# Nanobody variants against a Pseudonocardiaceae acetyltransferase

The target is an acetyltransferase from Pseudonocardiaceae, annotated as a ribosomal protein N-acetylase. The modelled site spans strands and helices bearing hydrophobic side chains, along with several acidic loops.

Target sequence: MEPVEINAGEYYLRQLRADRLLDDRPALISAFADPLLRALGPDYAVDTLADADAYVRRRAEEWASDRRCSWAVAEPTTGELLGEVGLADLDLANGTADVTVWVAPARRRTGLASTVVDTAVRFGFGALDLREVACSHAADDAASRAVAQRCGFTPRDSDGNEVRWGRRPSGA

Starting nanobody, 116 residues: QLQLVESGGGLVQAGGSMRLSCAASGSIFDRRMGWHRQAPGKQRELVAAINRARTYYDDSVKGRFTISRDNTKNTVYLQMNSLKVEDTAVYYCARYISFMTVHTYWGQGTQVTVSS

Computed backbone of the complex, before any changes:
Amino acid sequence: MEPVEINAGEYYLRQLRADRLLDDRPALISAFADPLLRALGPDYAVDTLADADAYVRRRAEEWASDRRCSWAVAEPTTGELLGEVGLADLDLANGTADVTVWVAPARRRTGLASTVVDTAVRFGFGALDLREVACSHAADDAASRAVAQRCGFTPRDSDGNEVRWGRRPSGA
Amino acid sequence: QLQLVESGGGLVQAGGSMRLSCAASGSIFDRRMGWHRQAPGKQRELVAAINRARTYYDDSVKGRFTISRDNTKNTVYLQMNSLKVEDTAVYYCARYISFMTVHTYWGQGTQVTVSS
Repeated sequence: MEPVEINAGEYYLRQLRADRLLDDRPALISAFADPLLRALGPDYAVDTLADADAYVRRRAEEWASDRRCSWAVAEPTTGELLGEVGLADLDLANGTADVTVWVAPARRRTGLASTVVDTAVRFGFGALDLREVACSHAADDAASRAVAQRCGFTPRDSDGNEVRWGRRPSGA
Repeated sequence: QLQLVESGGGLVQAGGSMRLSCAASGSIFDRRMGWHRQAPGKQRELVAAINRARTYYDDSVKGRFTISRDNTKNTVYLQMNSLKVEDTAVYYCARYISFMTVHTYWGQGTQVTVSS
């Protein structure tokens, strides 16, 4: 599908960019120097400009192939990259996705994660006709639990190490 | 606690096939699961991953390896075909938890040795 940009009030959700007018690559390298973000797996091992360029291109290809909808979370005035939110493992045929989010270290604990997670999930329901969006976190991750609760997710299961949540469209 | 137990490793000739199994002590339904490998003196690298019906493969194994799972047996498989000497490594099963942070649970590993 073609990428969609979303005005999320205090934040702007756009494609990641790597051009002379707006270049997210240095901010990606800086963000993934953080061990917590780097532990997301090999897809997030971004050390060089070449790695960051590959990251930006992969996000665009994922939009085109309906595998993931990803948004750079940008400050609306400056274009500064504040984080990224995504509907990962997108399955349009079955109407499911997982929501993921990361926030730049300087912007944590500002309510950013809750706002952009809610925005991405509403896009999934309204624009993609998803039946359910899921998220999961380590059982001792209180910050993730708080965001899931604030965003209207309900518990699905737990196995002592992981808590899994789901959110369905509001009936009306 | 979640436990991941790999099996099926051993010695195989180049060009041969082998299937690894990873038995989980809890449900793997809709979990993101994967296989990593670590050759002597090298860093552990991702080989393949699965979440629901979606799969990912490292370029070095595409077309040769297949990840799959049986949710009723709580088991993840790695079918390895056309094995090469450079596939020699300890293979680890992994379960990933990612929303705002990441946590990875690892198995103990199973040795795969490909002889020429």

All structures and outcomes here are computed, and none is experimentally confirmed. Numbering is sequential along each chain, with no antibody scheme. Mutations are always in the binder and are made on the working design, the best so far.

## Design 1

Tyr105 to Ile versus the working design: equivalent in predicted binding. In CDR3, tyrosine only grazes target Asn161, whereas isoleucine rests against it. Elsewhere, binder His103 gains contact with target Ala138, while binder Asn51 loses its hydrogen bond to target Asp98. The mutation is not kept.

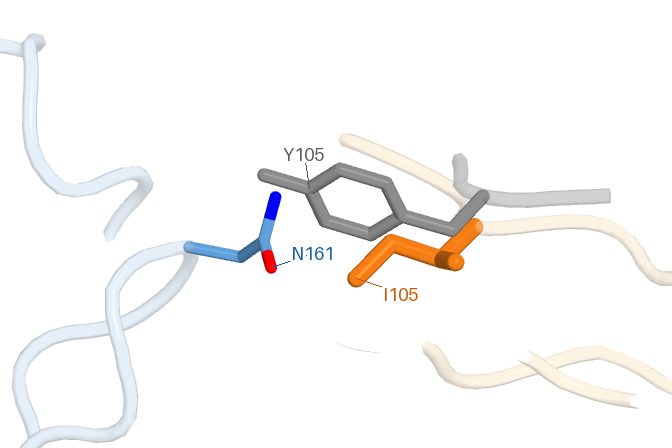
Tyr105 to Ile beside target Asn161, with the old side chain gray, the new one orange and the target blue. The close-ups each come from a single predicted structure, whose polar contacts are dashed; some don't hold up in repeat predictions, and the text doesn't count them.

## Design 2

The Arg52 to Gly variant is predicted to be a weaker binder than the working design. This CDR2 arginine lies against target Thr96 and forms a salt bridge with target Asp98. Glycine makes no lasting contact, which probably explains the loss, and is dropped.

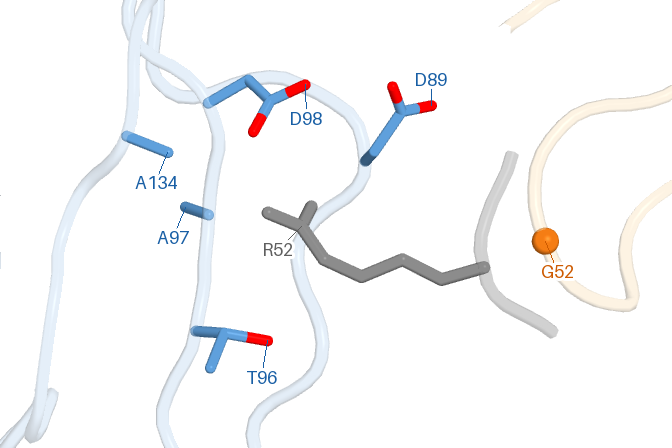
Arg52 to Gly, with target Asp89, Thr96 and Asp98.

## Design 3

Against the working design, Arg31 to Lys with Tyr105 to Arg likely loses on predicted binding. Binder Arg31, in CDR1, pairs with the target's acidic cluster of Asp157, Asp159 and Glu162, while binder Tyr105 is peripheral. The variant cannot be placed reliably, so its contacts offer no explanation. Neither mutation can be blamed alone, and neither is kept.

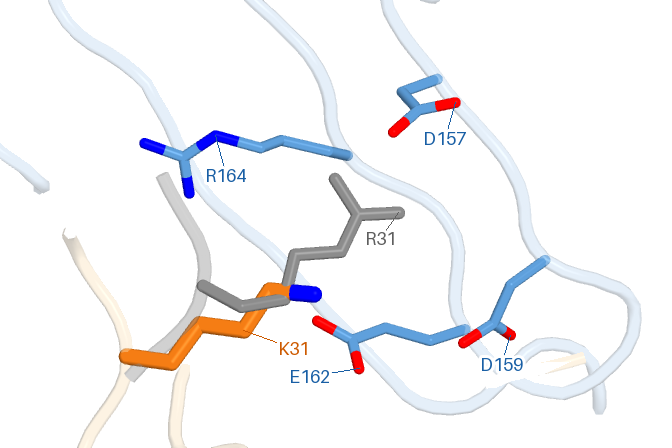
Arg31 to Lys, with target Asp157, Asp159, Glu162 and Arg164.

## Design 4

Relative to the working design, Arg31 to Tyr weakens the modelled association. The new pose is uncertain, but a neutral ring cannot replace arginine's salt bridges to the acidic cluster, so lost charge is a plausible cause. Arginine stays.

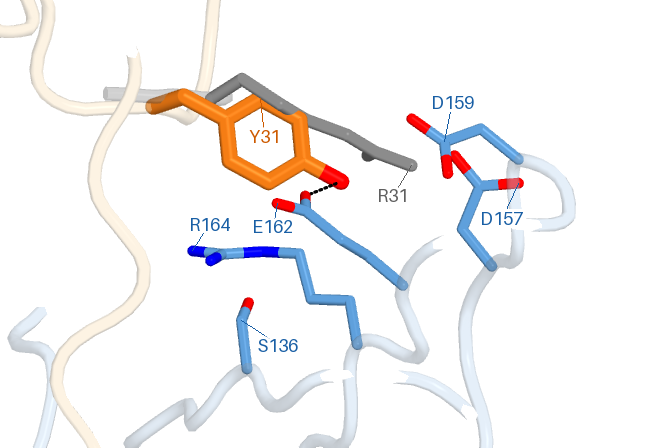
Arg31 to Tyr, with target Ser136, Asp157, Asp159 and Glu162.

## Design 5

Arg31 to Gln is predicted to weaken binding and is set aside. Glutamine can donate hydrogen bonds but has no charge. Although the model finds no dependable pose, the result suggests that polarity alone does not satisfy the target's carboxylates.

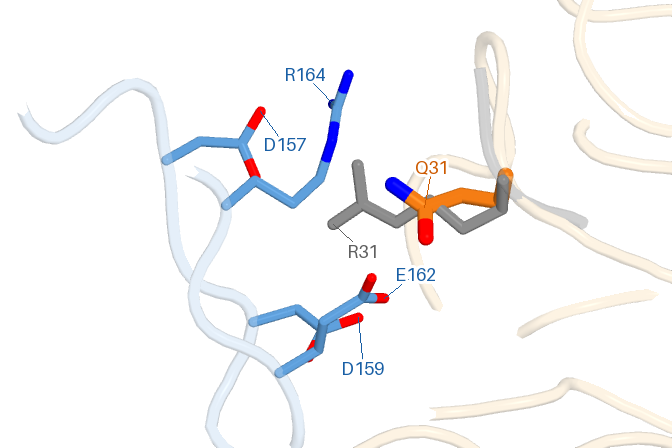
Arg31 to Gln, laid onto the working design's pose, near target Asp157, Asp159 and Glu162.

## Design 6

With Asp30 to Thr and Phe99 to Leu, computed affinity declines. Binder Asp30 only brushes target Arg164, whereas binder Phe99, in CDR3, sits in a hydrophobic pocket of target Val99, Val117, Cys135, Ser144, Val147 and Ala148. Leucine may underfill it, but the pose is unresolved and the mutations are not separated. Both are dropped.

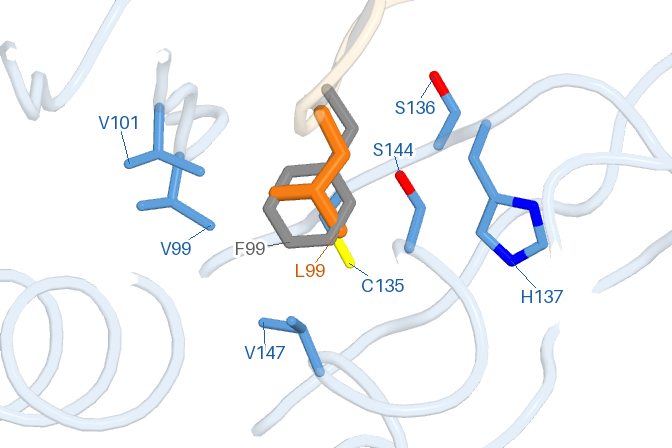
Phe99 to Leu, with target Val99, Val101, Cys135 and Val147.

## Design 7

Phe99 to Gln versus the working design: far weaker in predicted binding. Besides filling the pocket, phenylalanine pairs its backbone with that of target Val101. The variant has no reliable placement, but burying a polar amide among valines is presumably costly. Phenylalanine stays.

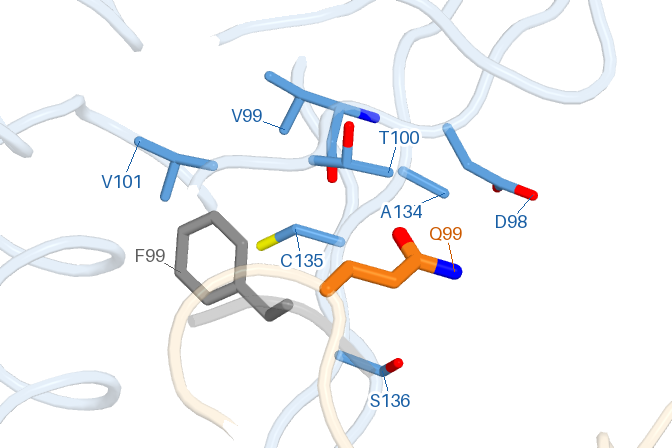
Phe99 to Gln, with target Val99, Val101 and Cys135.

## Design 8

The variant carrying Phe29 to Glu, Arg31 to Gln and Arg95 to His is expected to be a far weaker binder than the working design. Binder Phe29 offers a backbone hydrogen bond to target Arg164, and binder Arg95, in CDR3, shares target Asp159 and Glu162 with binder Arg31. The new contacts are uncertain, but removing positive charges and adding a negative one probably suits this acidic surface poorly. None is kept.

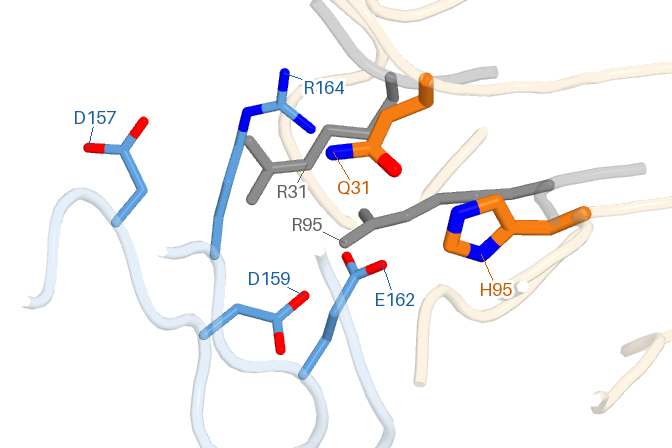
Arg31 to Gln and Arg95 to His, with target Asp157, Asp159 and Glu162.

## Design 9

Against the working design, Arg31 to Tyr with Arg52 to Tyr likely loses heavily on predicted binding. No trustworthy pose emerges. The drop exceeds that for Arg31 to Tyr alone, plausibly because the salt bridge to target Asp98 is forfeited too. Both arginines stay.

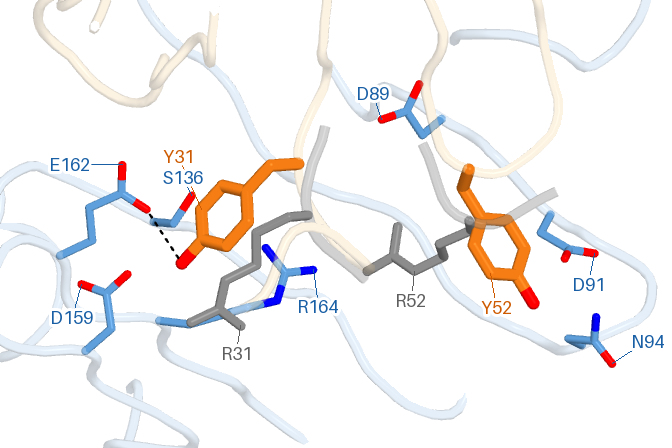
Arg31 to Tyr and Arg52 to Tyr, with target Asp89, Asp91, Asp159 and Glu162.

## Design 10

Relative to the working design, Tyr56 to Asn strengthens the modelled association and is carried forward. This CDR2 tyrosine has no persistent target contact, and asparagine merely skims target Arg67, so local contacts explain little. The benefit may be indirect, since binder Thr104 gains a hydrogen bond to the backbone of target Leu40.

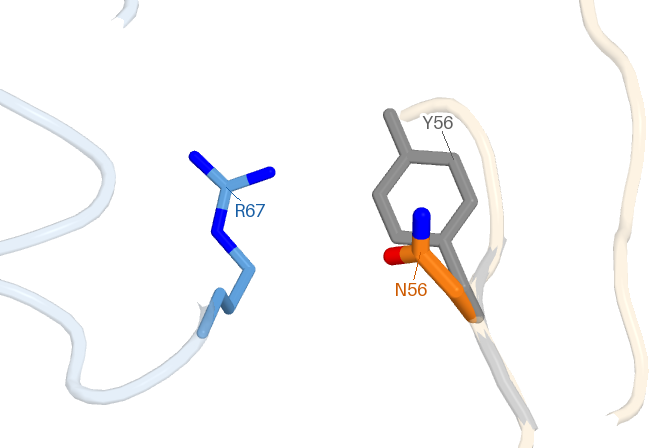
Tyr56 to Asn near target Arg67, with the old binder laid onto the new pose.

## Design 11

Asn51 to Ala with Ser98 to Ile is predicted to strengthen binding, and both join the working design. In CDR2, alanine gives up asparagine's hydrogen bonds to target Asp89 and Asp98 but still leans on Asp89. In CDR3, isoleucine makes only glancing contact, as serine does.

Binder Arg52 gains a salt bridge to target Asp89 as binder Arg32 loses one, and binder Leu46 meets target Pro42. The interface may be settling into a better fit, though neither mutation can take sole credit.

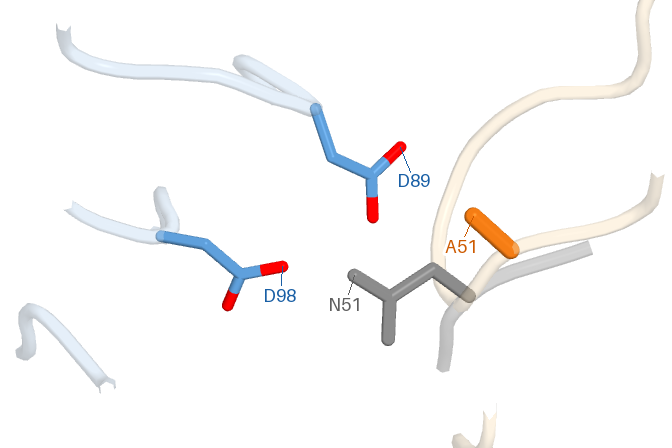
Asn51 to Ala, with target Asp89 and Asp98.

## Design 12

With Asp30 to Tyr, Arg32 to Asn and Val102 to Ile, computed affinity improves, and all are retained. In CDR1, Tyr30 lies against target Arg164, which aspartate hardly reaches, while Asn32 gives up arginine's salt bridge to target Asp98. In CDR3, Ile102 trades valine's contact with target Leu40 for target Ala39 and a backbone hydrogen bond with target Leu36.

The binder's framework His36 and Arg44 now cover target Leu40, and binder Arg31 no longer crowds the like-charged target Arg164. Better packing and less repulsion may together outweigh the lost salt bridge.

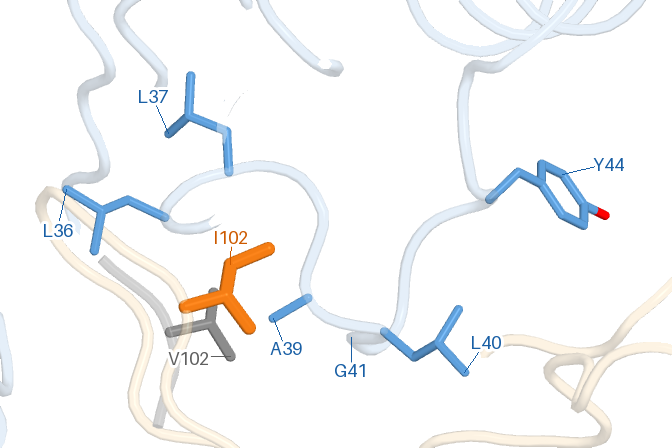
Val102 to Ile, with target Leu36, Ala39 and Leu40.

## Design 13

Arg95 to Tyr plus Ile102 to Tyr versus the working design: far weaker in predicted binding. Binder Tyr95 scarcely reaches target Glu162, where arginine bridges both it and target Asp159. Binder Tyr102 spreads over target Ala39, Leu40 and Gly41 but lacks the backbone bond to target Leu36. Lost charge pairing is a likely cause, although the bulkier ring at 102 may contribute. Both are dropped.

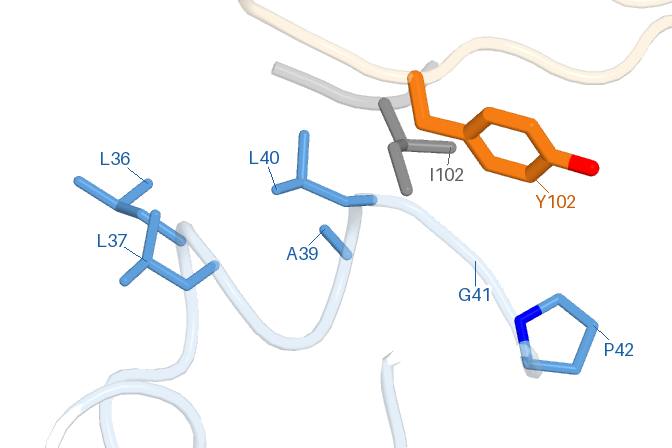
Ile102 to Tyr, with target Leu36, Ala39, Leu40 and Gly41.

## Design 14

The variant with Arg31 to Lys and Arg54 to Asn is predicted to be a stronger binder than the working design, and replaces it. Of arginine's salt bridges, binder Lys31 keeps only that to target Asp159, while binder Tyr30 picks up target Asp157 by hydrogen bonding and packing.

In CDR2, Asn54 loses a hydrogen bond to the backbone of target Asp66, preserves contacts with target Arg67 and Leu90, and adds a hydrogen bond to target Asp89. The shorter amide may suit this loop, but either mutation could supply the gain.

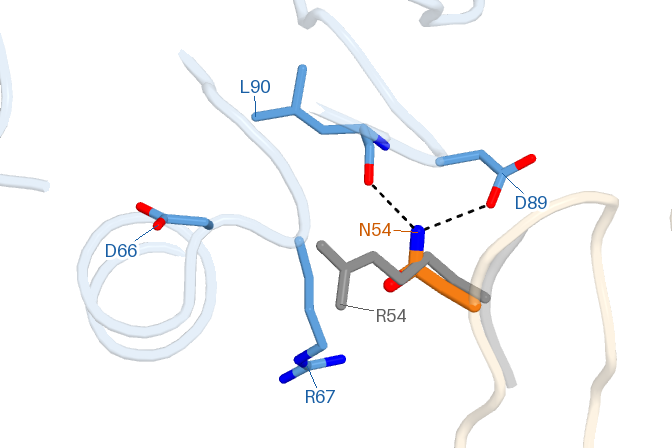
Arg54 to Asn, with target Asp66, Arg67, Asp89 and Leu90.

## Design 15

Against the working design, Lys31 to Arg with Asn32 to Arg likely ties on predicted binding. Binder Arg31 regains salt bridges to target Asp157 and Glu162. Binder Arg32 only brushes target Ala88, Asp98 and Thr100, where asparagine makes no lasting contact. The added bridges bring no evident net benefit in this pairing, and neither mutation is kept.

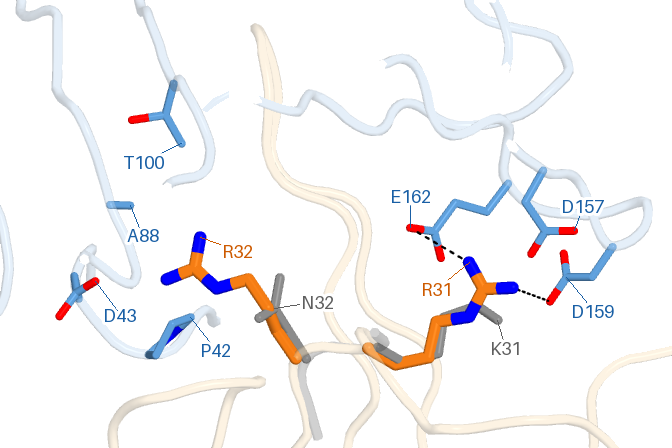
Lys31 to Arg and Asn32 to Arg, with target Ala88, Thr100, Asp157, Asp159 and Glu162.

## Design 16

Relative to the working design, Tyr30 to Asp with Lys31 to Arg leaves the modelled association about the same. Aspartate loses tyrosine's hold on target Asp157 and Arg164. Arginine again spans the acidic cluster but sits close to the positive target Arg164. Gains and losses may cancel, and the working design stands.

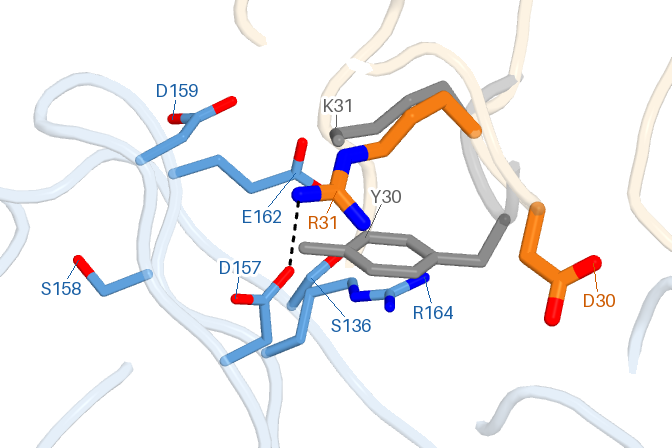
Tyr30 to Asp and Lys31 to Arg, with target Asp157, Asp159, Glu162 and Arg164.

## The final design and what the target favors

Design 14 ranks best, with predicted binding far stronger than the start. It carries Asp30 to Tyr, Arg31 to Lys, Arg32 to Asn, Asn51 to Ala, Arg54 to Asn, Tyr56 to Asn, Ser98 to Ile and Val102 to Ile, and its interface is modelled with confidence.

Final sequence: QLQLVESGGGLVQAGGSMRLSCAASGSIFYKNMGWHRQAPGKQRELVAAIARANTNYDDSVKGRFTISRDNTKNTVYLQMNSLKVEDTAVYYCARYIIFMTIHTYWGQGTQVTVSS

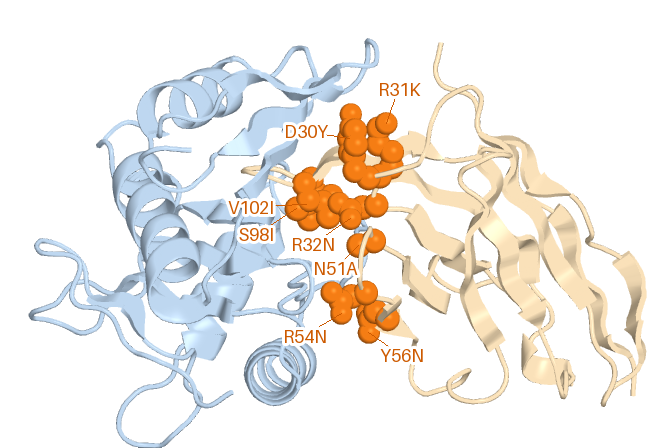
The final complex, with the target pale blue, the binder pale orange and side chains that differ from the start as orange spheres.

The predictions favor phenylalanine at binder position 99, filling the pocket around target Val99, Cys135 and Val147. They favor positive charge facing target Asp157, Asp159 and Glu162, from lysine or arginine at binder position 31 and probably arginine at 95, which is only changed in combination. Arginine is also preferred at binder position 52, beside target Thr96.

Around these anchors, the favored binder has compact CDR2 residues (Ala51, Asn54 and Asn56), Tyr30 against target Arg164, and Ile102 against target Ala39. Of these, only Asn56 is tested alone. The changes to avoid are a polar side chain at binder position 99, a neutral one at 31, and removal of the arginine at 52 or, less certainly, 95.